Shaping a nanobody against a bacterial DUF6972 domain-containing protein

An arginine on a strand of the target, a bacterial DUF6972 domain-containing protein, met several nanobody side chains at once in the starting complex. Arginine offers both a positive charge for acids to pair with and a long, flat-tipped side chain for rings to lean on. All structures and binding effects described here were computed, and however believable, none was measured.

The target sequence was: MSGISRQITLDYRHVAKHLQDTPQMQRLLNRGIAAHVFKDEATMNRVAQAIIENGEFTGIIREYERYGMFFDEPVGYRISPDGSRIPLYYGEIKVNAHDQYHVIPRTRPSEE

The starting nanobody, 112 residues long, was: EVQLVESGGGLVQAGGSLRLSCVASGISIRYKQLAWYRQPPGNERDWVATIYDDWTWYADSVKGRFTVSRDNAKNTLYLQMNSLEPEDTATYYCWDVDNDIWGQGTLVTVSS

The predicted pose of the binder on its target:
């Protein structure tokens, strides 16, 4: 069975740092930390919905359930502090103990 | 329990070198975004260097003098510090960015 069969709600606290050109993204880069950002909010929403419907459970890491899937085209970028970026083809939803989720573009499923 | 433990700090003369270690337990450092920060006496923590997968980034003040690396077999992050200056005096911390876990710090004192 793929997808997420229970009701989950978006955790808005994590949205801005995963969107391009936000103050939250820039704060990460200024701290020397690469940012994982979607192309835009529409892409973030589309990826999250696709994972909710068809994503594969990949495990529990530090009490967060992880679900994800690969996409045929880039959904986002990993942007380094020097401004370079690489395309990201994997989307991952993390679900906390309160059934709140956020979605992150990644290279591959998270590992412990 | 997840822990990061720094070591290798000490007193060194200007122009000297030190190698700091950060040993991780309870998590794998493989593929993780890990960073070194430092806190000079009486100041806030400043970013020093980041390693993510095979990519590294450095603060301008340490470029060419410091090198961050990891040894996955030993689950250890390193900071090689060369050509040390009195301004490098600080407590140095390692940080697992993805898990938001900090070490306890190791003091480096650079004398003139």
């Amino acid at each position: 069975m793929s997808g997420i069969s229970r009701q989950i709600t978006l955790d808005y606290r994590h949205v801005a740092k995963h969107l391009q050109d936000t103050p939250q993204m820039q704060r990460l880069l200024n701290r020397g930390i690469a940012a994982h950002v979607f192309k835009d909010e529409a892409t973030m929403n589309r990826v999250a919905q696709a994972i909710i419907e068809n994503g594969e459970f990949t495990g529990i890491i530090r009490e967060y359930e992880r679900y994800g899937m690969f996409f045929d085209e880039p959904v986002g970028y990993r942007i380094s502090p020097d401004g370079s970026r690489i395309p990201l083809y994997y989307g991952e939803i993390k679900v906390n103990a309160h059934d709140q989720y956020h979605v992150i573009p990644r290279t591959r499923p998270s590992e412990e | 329990e997840v822990q990061l433990v720094e070591s290798g700090g000490g007193l060194v003369q200007a122009g000297g070198s030190l190698r700091l270690s950060c040993v991780a337990s309870g998590i794998s450092i493989r593929y993780k975004q890990l960073a070194w920060y430092r806190q000079p006496p009486g100041n806030e923590r400043d970013w020093v260097a980041t390693i993510y997968d095979d990519w590294t980034w450095y603060a301008d003040s340490v470029k060419g003098r410091f090198t961050v690396s990891r040894d996955n077999a030993k689950n250890t992050l390193y900071l090689q510090m060369n050509s040390l200056e009195p301004e490098d005096t600080a407590t140095y911390y390692c940080w697992d960015v993805d898990n938001d876990i900090w070490g306890q710090g190791t003091l480096v004192t650079v004398s003139s």

Residues are numbered sequentially along each chain, not by an antibody scheme. That arginine, target Arg78, touched Tyr52, Asp53 and Trp55 in the binder's CDR2, one of its three binding loops. Nearby, the binder's Gln33, Tyr37 and Thr50 hydrogen bonded to the target backbone between Arg31 and Ala34, while its Trp95 and Val97 rested on target Ile33. In each round a script made one change to the baseline, the best design up to then.

Swapped into the starting design, the D53W change was predicted to impair binding severely. The binder's Asp53 had formed salt bridges with target Arg78 and Arg108, and with tryptophan there the complex could not be modelled reliably. Trading a doubly paired charge for a bulky neutral ring was the likely cost.

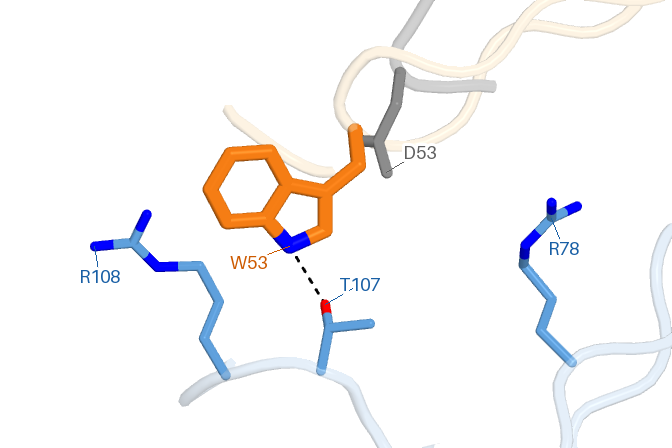
D53W beside target Arg78, Thr107 and Arg108, with the old side chain gray, the new one orange and target residues blue. These views use one predicted model apiece and draw its polar contacts as dashes; the text counts only contacts that most of the models share.

Per the model, T50K probably lowered affinity a great deal. Thr50, in CDR2, had hydrogen bonded to the backbone of target Gly32, whereas the lysine variant found no dependable pose. A short side chain that reaches the partner's backbone sits very close to it, so there may have been no room for a long, charged one.

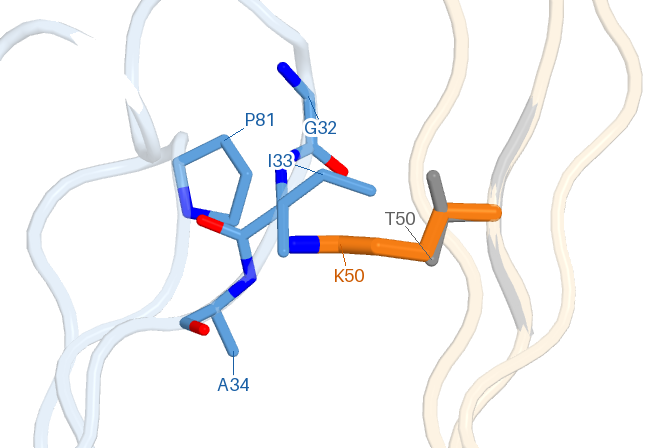
T50K, laid onto the earlier design's pose, near target Gly32, Ile33, Ala34 and Pro81.

The Y52W variant was predicted to bind far less tightly than the baseline. The binder's Tyr52 had lain against target Ala34, His36 and Arg78 and hydrogen bonded to His36. Tryptophan gave no trustworthy complex, perhaps because its larger ring could neither fit that space nor reproduce the bond.

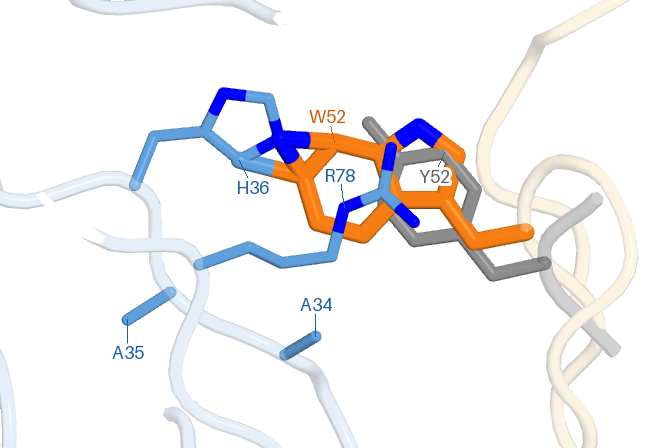
Y52W with target Ala34, Ala35, His36 and Arg78.

With Y52P in place, predicted binding was much weaker than for the baseline, and the binder's placement was again uncertain. Proline has no side-chain group to bond with target His36, and it constrains the backbone, either of which could have hurt CDR2.

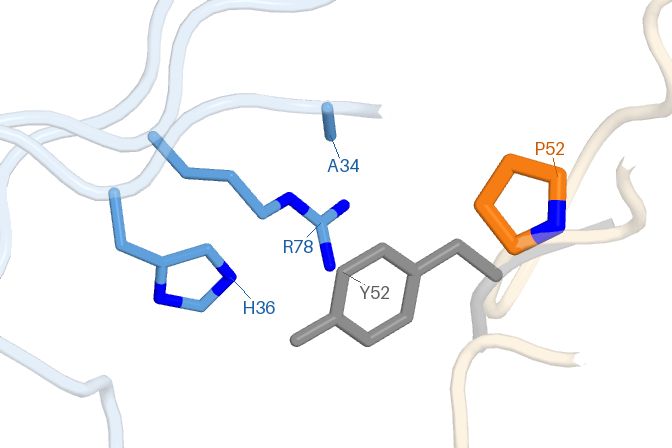
Y52P with target Ala34, His36 and Arg78.

Introduced into the baseline, Y52D boosted predicted binding. Aspartate gave up tyrosine's contact with target Ala34 but kept a hydrogen bond to His36, and it added a salt bridge and a backbone hydrogen bond with Arg78. Elsewhere, the binder's Asp53 lost its own bridge to Arg78 and its Gln33 left target Ile33, while CDR3 gained a salt bridge from Asp98 to target Arg106 and a hydrogen bond from Asn99 to target Arg66. Unlike tryptophan or proline, a small acid could apparently satisfy both the histidine and the arginine. Y52D was carried forward.

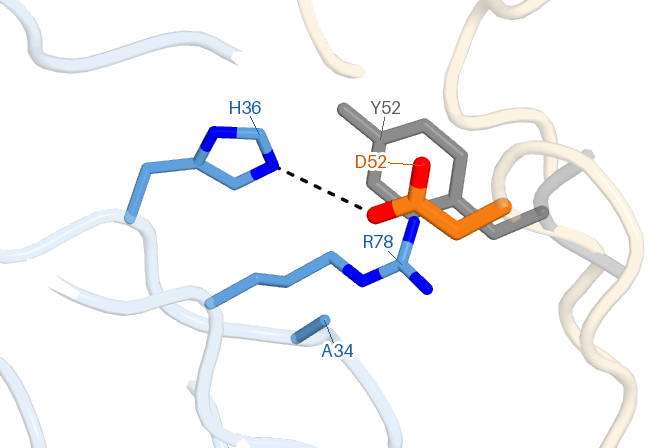
Y52D with target Ala34, His36 and Arg78.

According to the model, D53E probably did not alter affinity. The binder's Asp53 had still been bridging to target Arg108, whereas the longer glutamate touched and hydrogen bonded to Thr107. One polar contact seemed to stand in for another, with the negative charge preserved, and the baseline kept its aspartate.

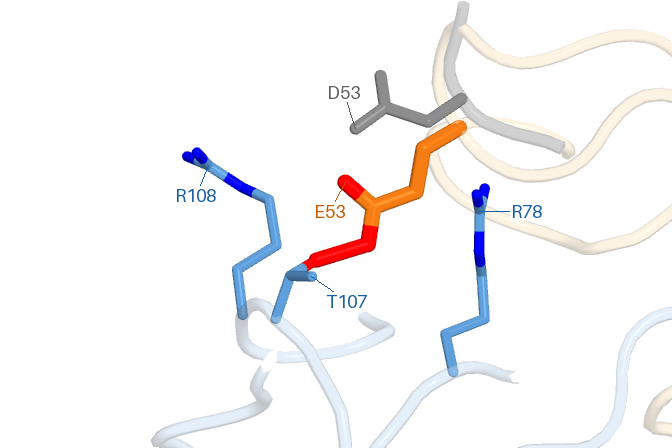
D53E with target Arg78, Thr107 and Arg108.

The N99D variant bound more tightly than the baseline in the prediction. Like the asparagine before it, this CDR3 aspartate lay against target Ile61 and made a backbone hydrogen bond with Arg62, but the hydrogen bond to Arg66 became a salt bridge. Adding charge at nearly constant shape apparently outweighed a new, unfavorable approach of the binder's Lys32 to that same arginine. N99D joined the baseline.

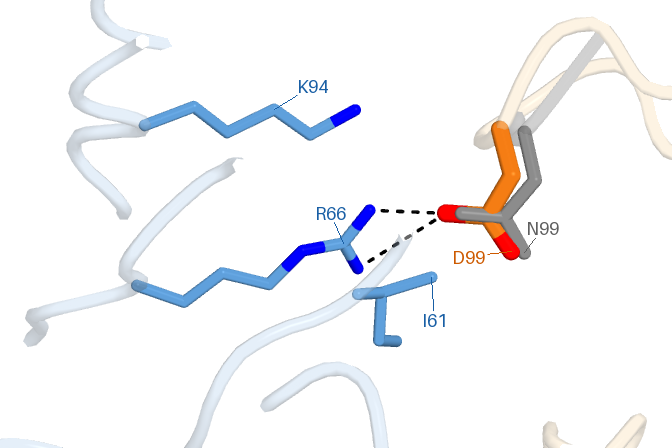
N99D with target Ile61, Arg66 and Lys94.

With S28R in place, modelled binding was about the same as for the baseline. Ser28, in CDR1, had touched and hydrogen bonded to target Glu111. Arginine kept only the touch and formed no salt bridge, although the binder's Asp99 gained one with target Lys94. Opposite charges do not always pair just because they are neighbors. The change was not kept.

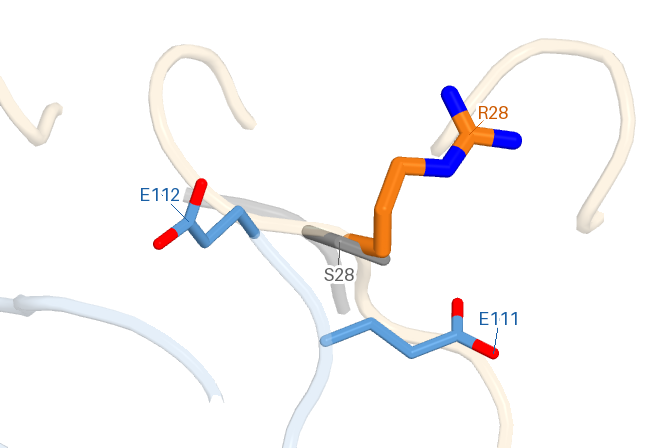
S28R with target Glu111 and Glu112.

Placed in the baseline, the Y31R change impaired predicted binding. The CDR1 tyrosine had leaned on target Arg108. Arginine did too, and gained a salt bridge with target Glu111, but it brought two positive charges together. The binder also lost the hydrogen bond from Ser28 to Glu111 and the bridge from Asp99 to Arg66. Repulsion and these losses probably outweighed both the new pair and the end of binder Lys32's approach to Arg66.

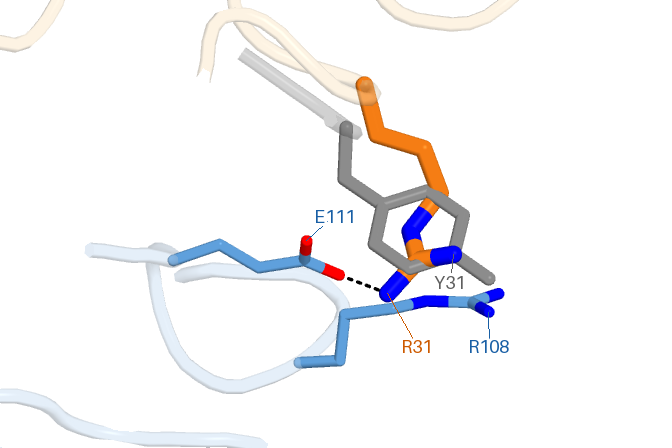
Y31R with target Arg108 and Glu111.

By the model's estimate, D53S probably lowered affinity sharply. The binder's Asp53 only grazed target Arg78 and Thr107 in this baseline, yet with serine, which held no lasting contact, the pose shifted. The binder's Ile27 moved from target Ile61 to Glu111, its Thr50 and Trp57 picked up target Arg31, and its Tyr31 and Ser28 lost their holds on Arg108 and Glu111. Since glutamate had been tolerated, negative charge near the target's arginines may have mattered even without a direct pairing.

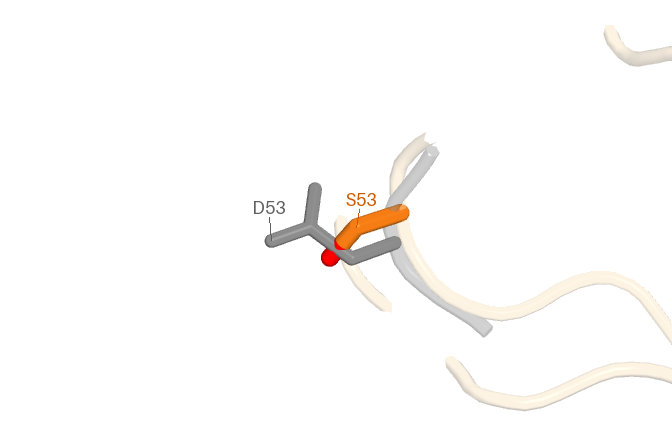
D53S, with the old binder laid onto the new pose and no target residue near enough to draw.

The complex with the I27F variant was computed to be tighter than the baseline's. Both side chains at this CDR1 position rested on target Ile61, but the broader phenylalanine ring may have covered that nonpolar surface better. The binder also gained backbone hydrogen bonds between Tyr31 and target Arg106 and between framework Trp47 and target Gly32, suggesting a snugger fit overall. I27F was carried forward.

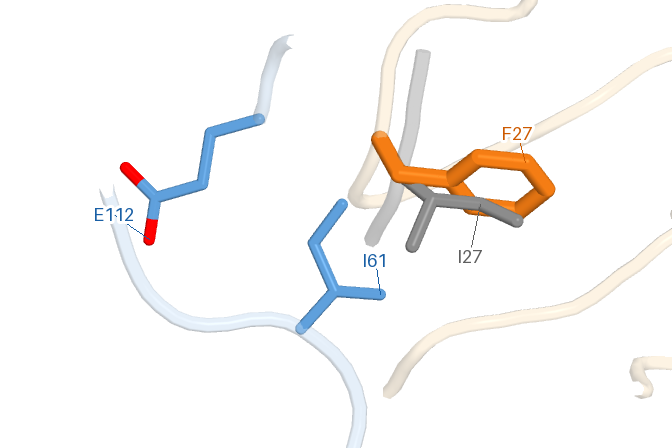
I27F with target Ile61 and Glu112.

With D53W in place, this time on the updated baseline, predicted binding was weaker. Where aspartate had only brushed target Arg78 and Thr107, tryptophan settled against Thr107 and Arg108, but the binder's Asp52 no longer nestled against Arg78. Added surface contact apparently could not replace the acid, which fitted the earlier results at this position.

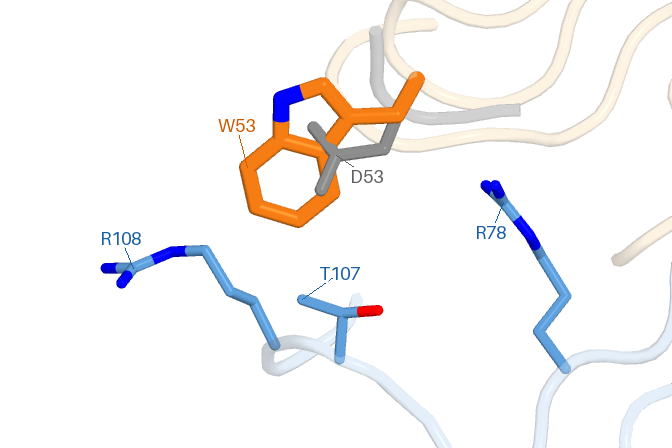
D53W with target Arg78, Thr107 and Arg108.

Swapped into the baseline, D100T was predicted to impair binding. This CDR3 position kept its backbone hydrogen bond with target Arg62, but the neighboring Asp99 lost its own, and the bonds that had arrived with I27F disappeared. The local contact did not explain this, though removing negative charge beside a basic surface may have loosened the fit.

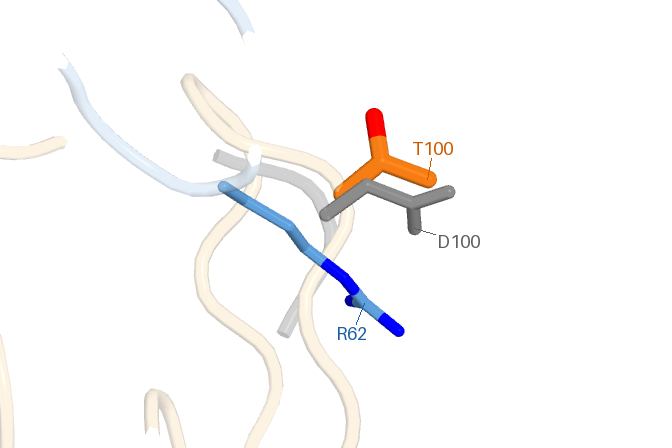
D100T with target Arg62.

Per the model, A35F probably reduced affinity drastically. The binder's Ala35, in CDR1, had been only just within reach of target Ile33, and phenylalanine left no credible pose. A faint contact need not mean spare room, and the ring probably crowded the interface or the binder's own neighboring residues.

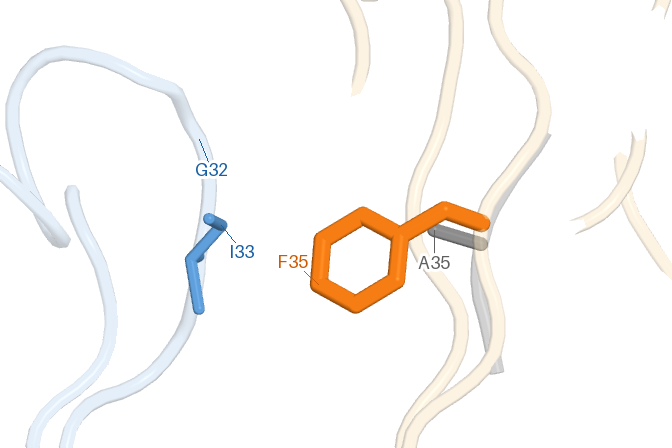
A35F with target Gly32 and Ile33.

The V97I variant was expected to bind about as tightly as the baseline. Valine and isoleucine at this CDR3 position both sat against target Ile33, so the extra carbon seemed to be tolerated without adding much. A new hydrogen bond from the binder's Lys32 to the backbone of target Ser110 brought no evident benefit, and valine stayed.

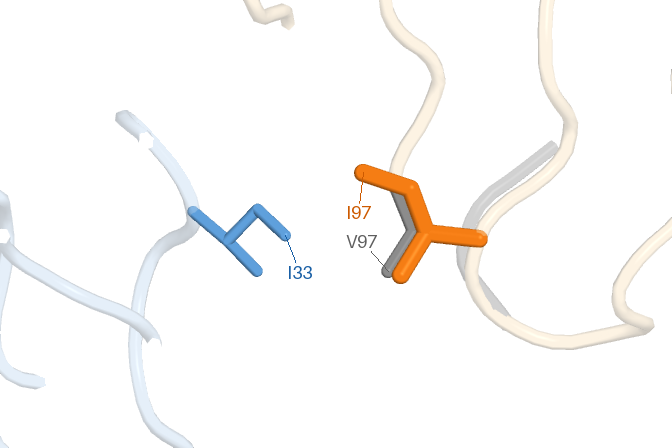
V97I with target Ile33.

With S28Y in place, computed binding roughly matched the baseline. The binder's serine by now only skimmed target Glu111 and Glu112, while tyrosine made a backbone hydrogen bond with the first and lay against the second. Binder Lys32 gained a bond to target Ser110, but Trp47 lost its bond to target Gly32. As with arginine here, contact with the target's probably flexible tail seemed to count for little, and serine remained.

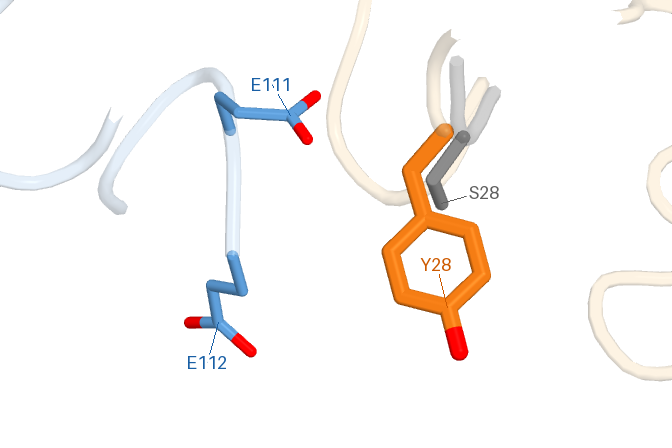
S28Y with target Glu111 and Glu112.

Introduced into the baseline, F27R greatly impaired predicted binding. The binder's phenylalanine had covered target Ile61, whereas arginine found no stable partner. Backbone hydrogen bonds were also lost between binder Tyr31 and target Arg106, and between both Asp99 and Asp100 and target Arg62. A nonpolar side chain here probably helped seat CDR1 and CDR3 together, a job poorly suited to a positive charge.

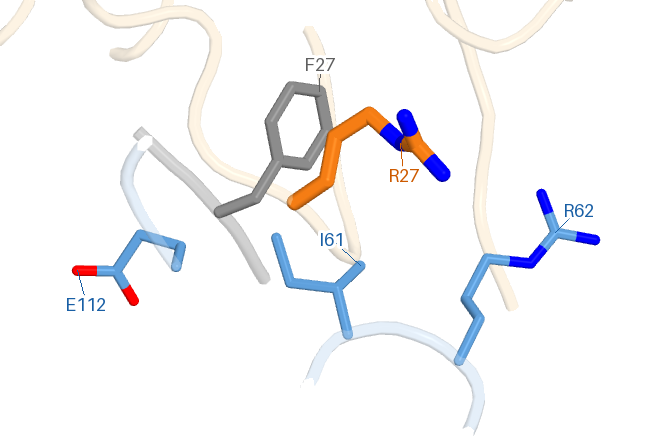
F27R with target Ile61, Arg62 and Glu112.

According to the model, W55A probably boosted affinity. The CDR2 tryptophan had pressed on target Arg78, and alanine hardly reached it. The contacts did not explain the gain, though removing the ring may have eased crowding around an arginine already engaged by the binder's Asp52. W55A was kept.

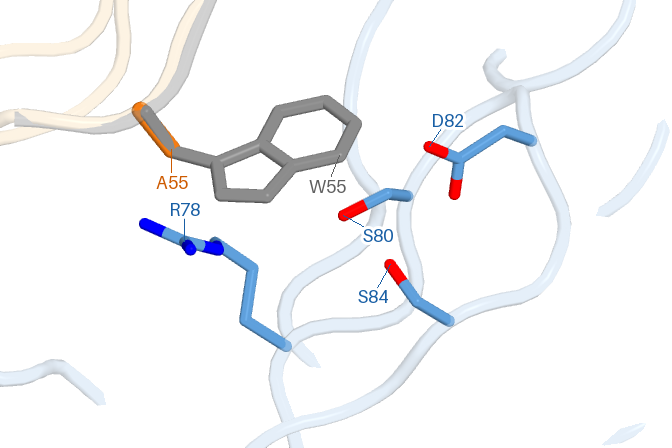
W55A with target Arg78, Ser80, Asp82 and Ser84.

The best design overall thus carried I27F, Y52D, W55A and N99D. It was predicted to bind far better than the starting nanobody, with a confidently modelled interface.

Its sequence was: EVQLVESGGGLVQAGGSLRLSCVASGFSIRYKQLAWYRQPPGNERDWVATIDDDATWYADSVKGRFTVSRDNAKNTLYLQMNSLEPEDTATYYCWDVDDDIWGQGTLVTVSS

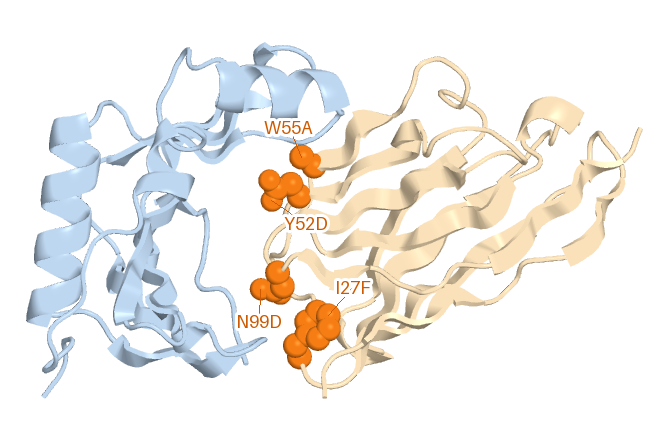
The whole final complex, with the target pale blue, the binder pale orange and the side chains that differ from the start as orange spheres.

Taken together, the predictions favored a binder that met this arginine-rich site with well-placed acids. Binder Asp52 served target His36 and Arg78, Asp99 paired with Arg66, and Asp98, never itself varied, paired with Arg106. Aspartate or glutamate was preferred at binder position 53, and aspartate over threonine at 100. The nonpolar spots suited phenylalanine at binder position 27, against target Ile61, and valine or isoleucine at 97, alongside Trp95, against target Ile33. The binder's Gln33, Tyr37 and Thr50 held the target backbone from Arg31 to Ala34, with its Trp47 and Trp57 packed nearby.

The predictions also favored small side chains at binder positions 35 and 55, while position 28 accepted each replacement tried. They argued against positive charge at binder positions 27, 31 and 50, against tryptophan or proline at 52, and against removing the acid at 53, even where it appeared to touch very little.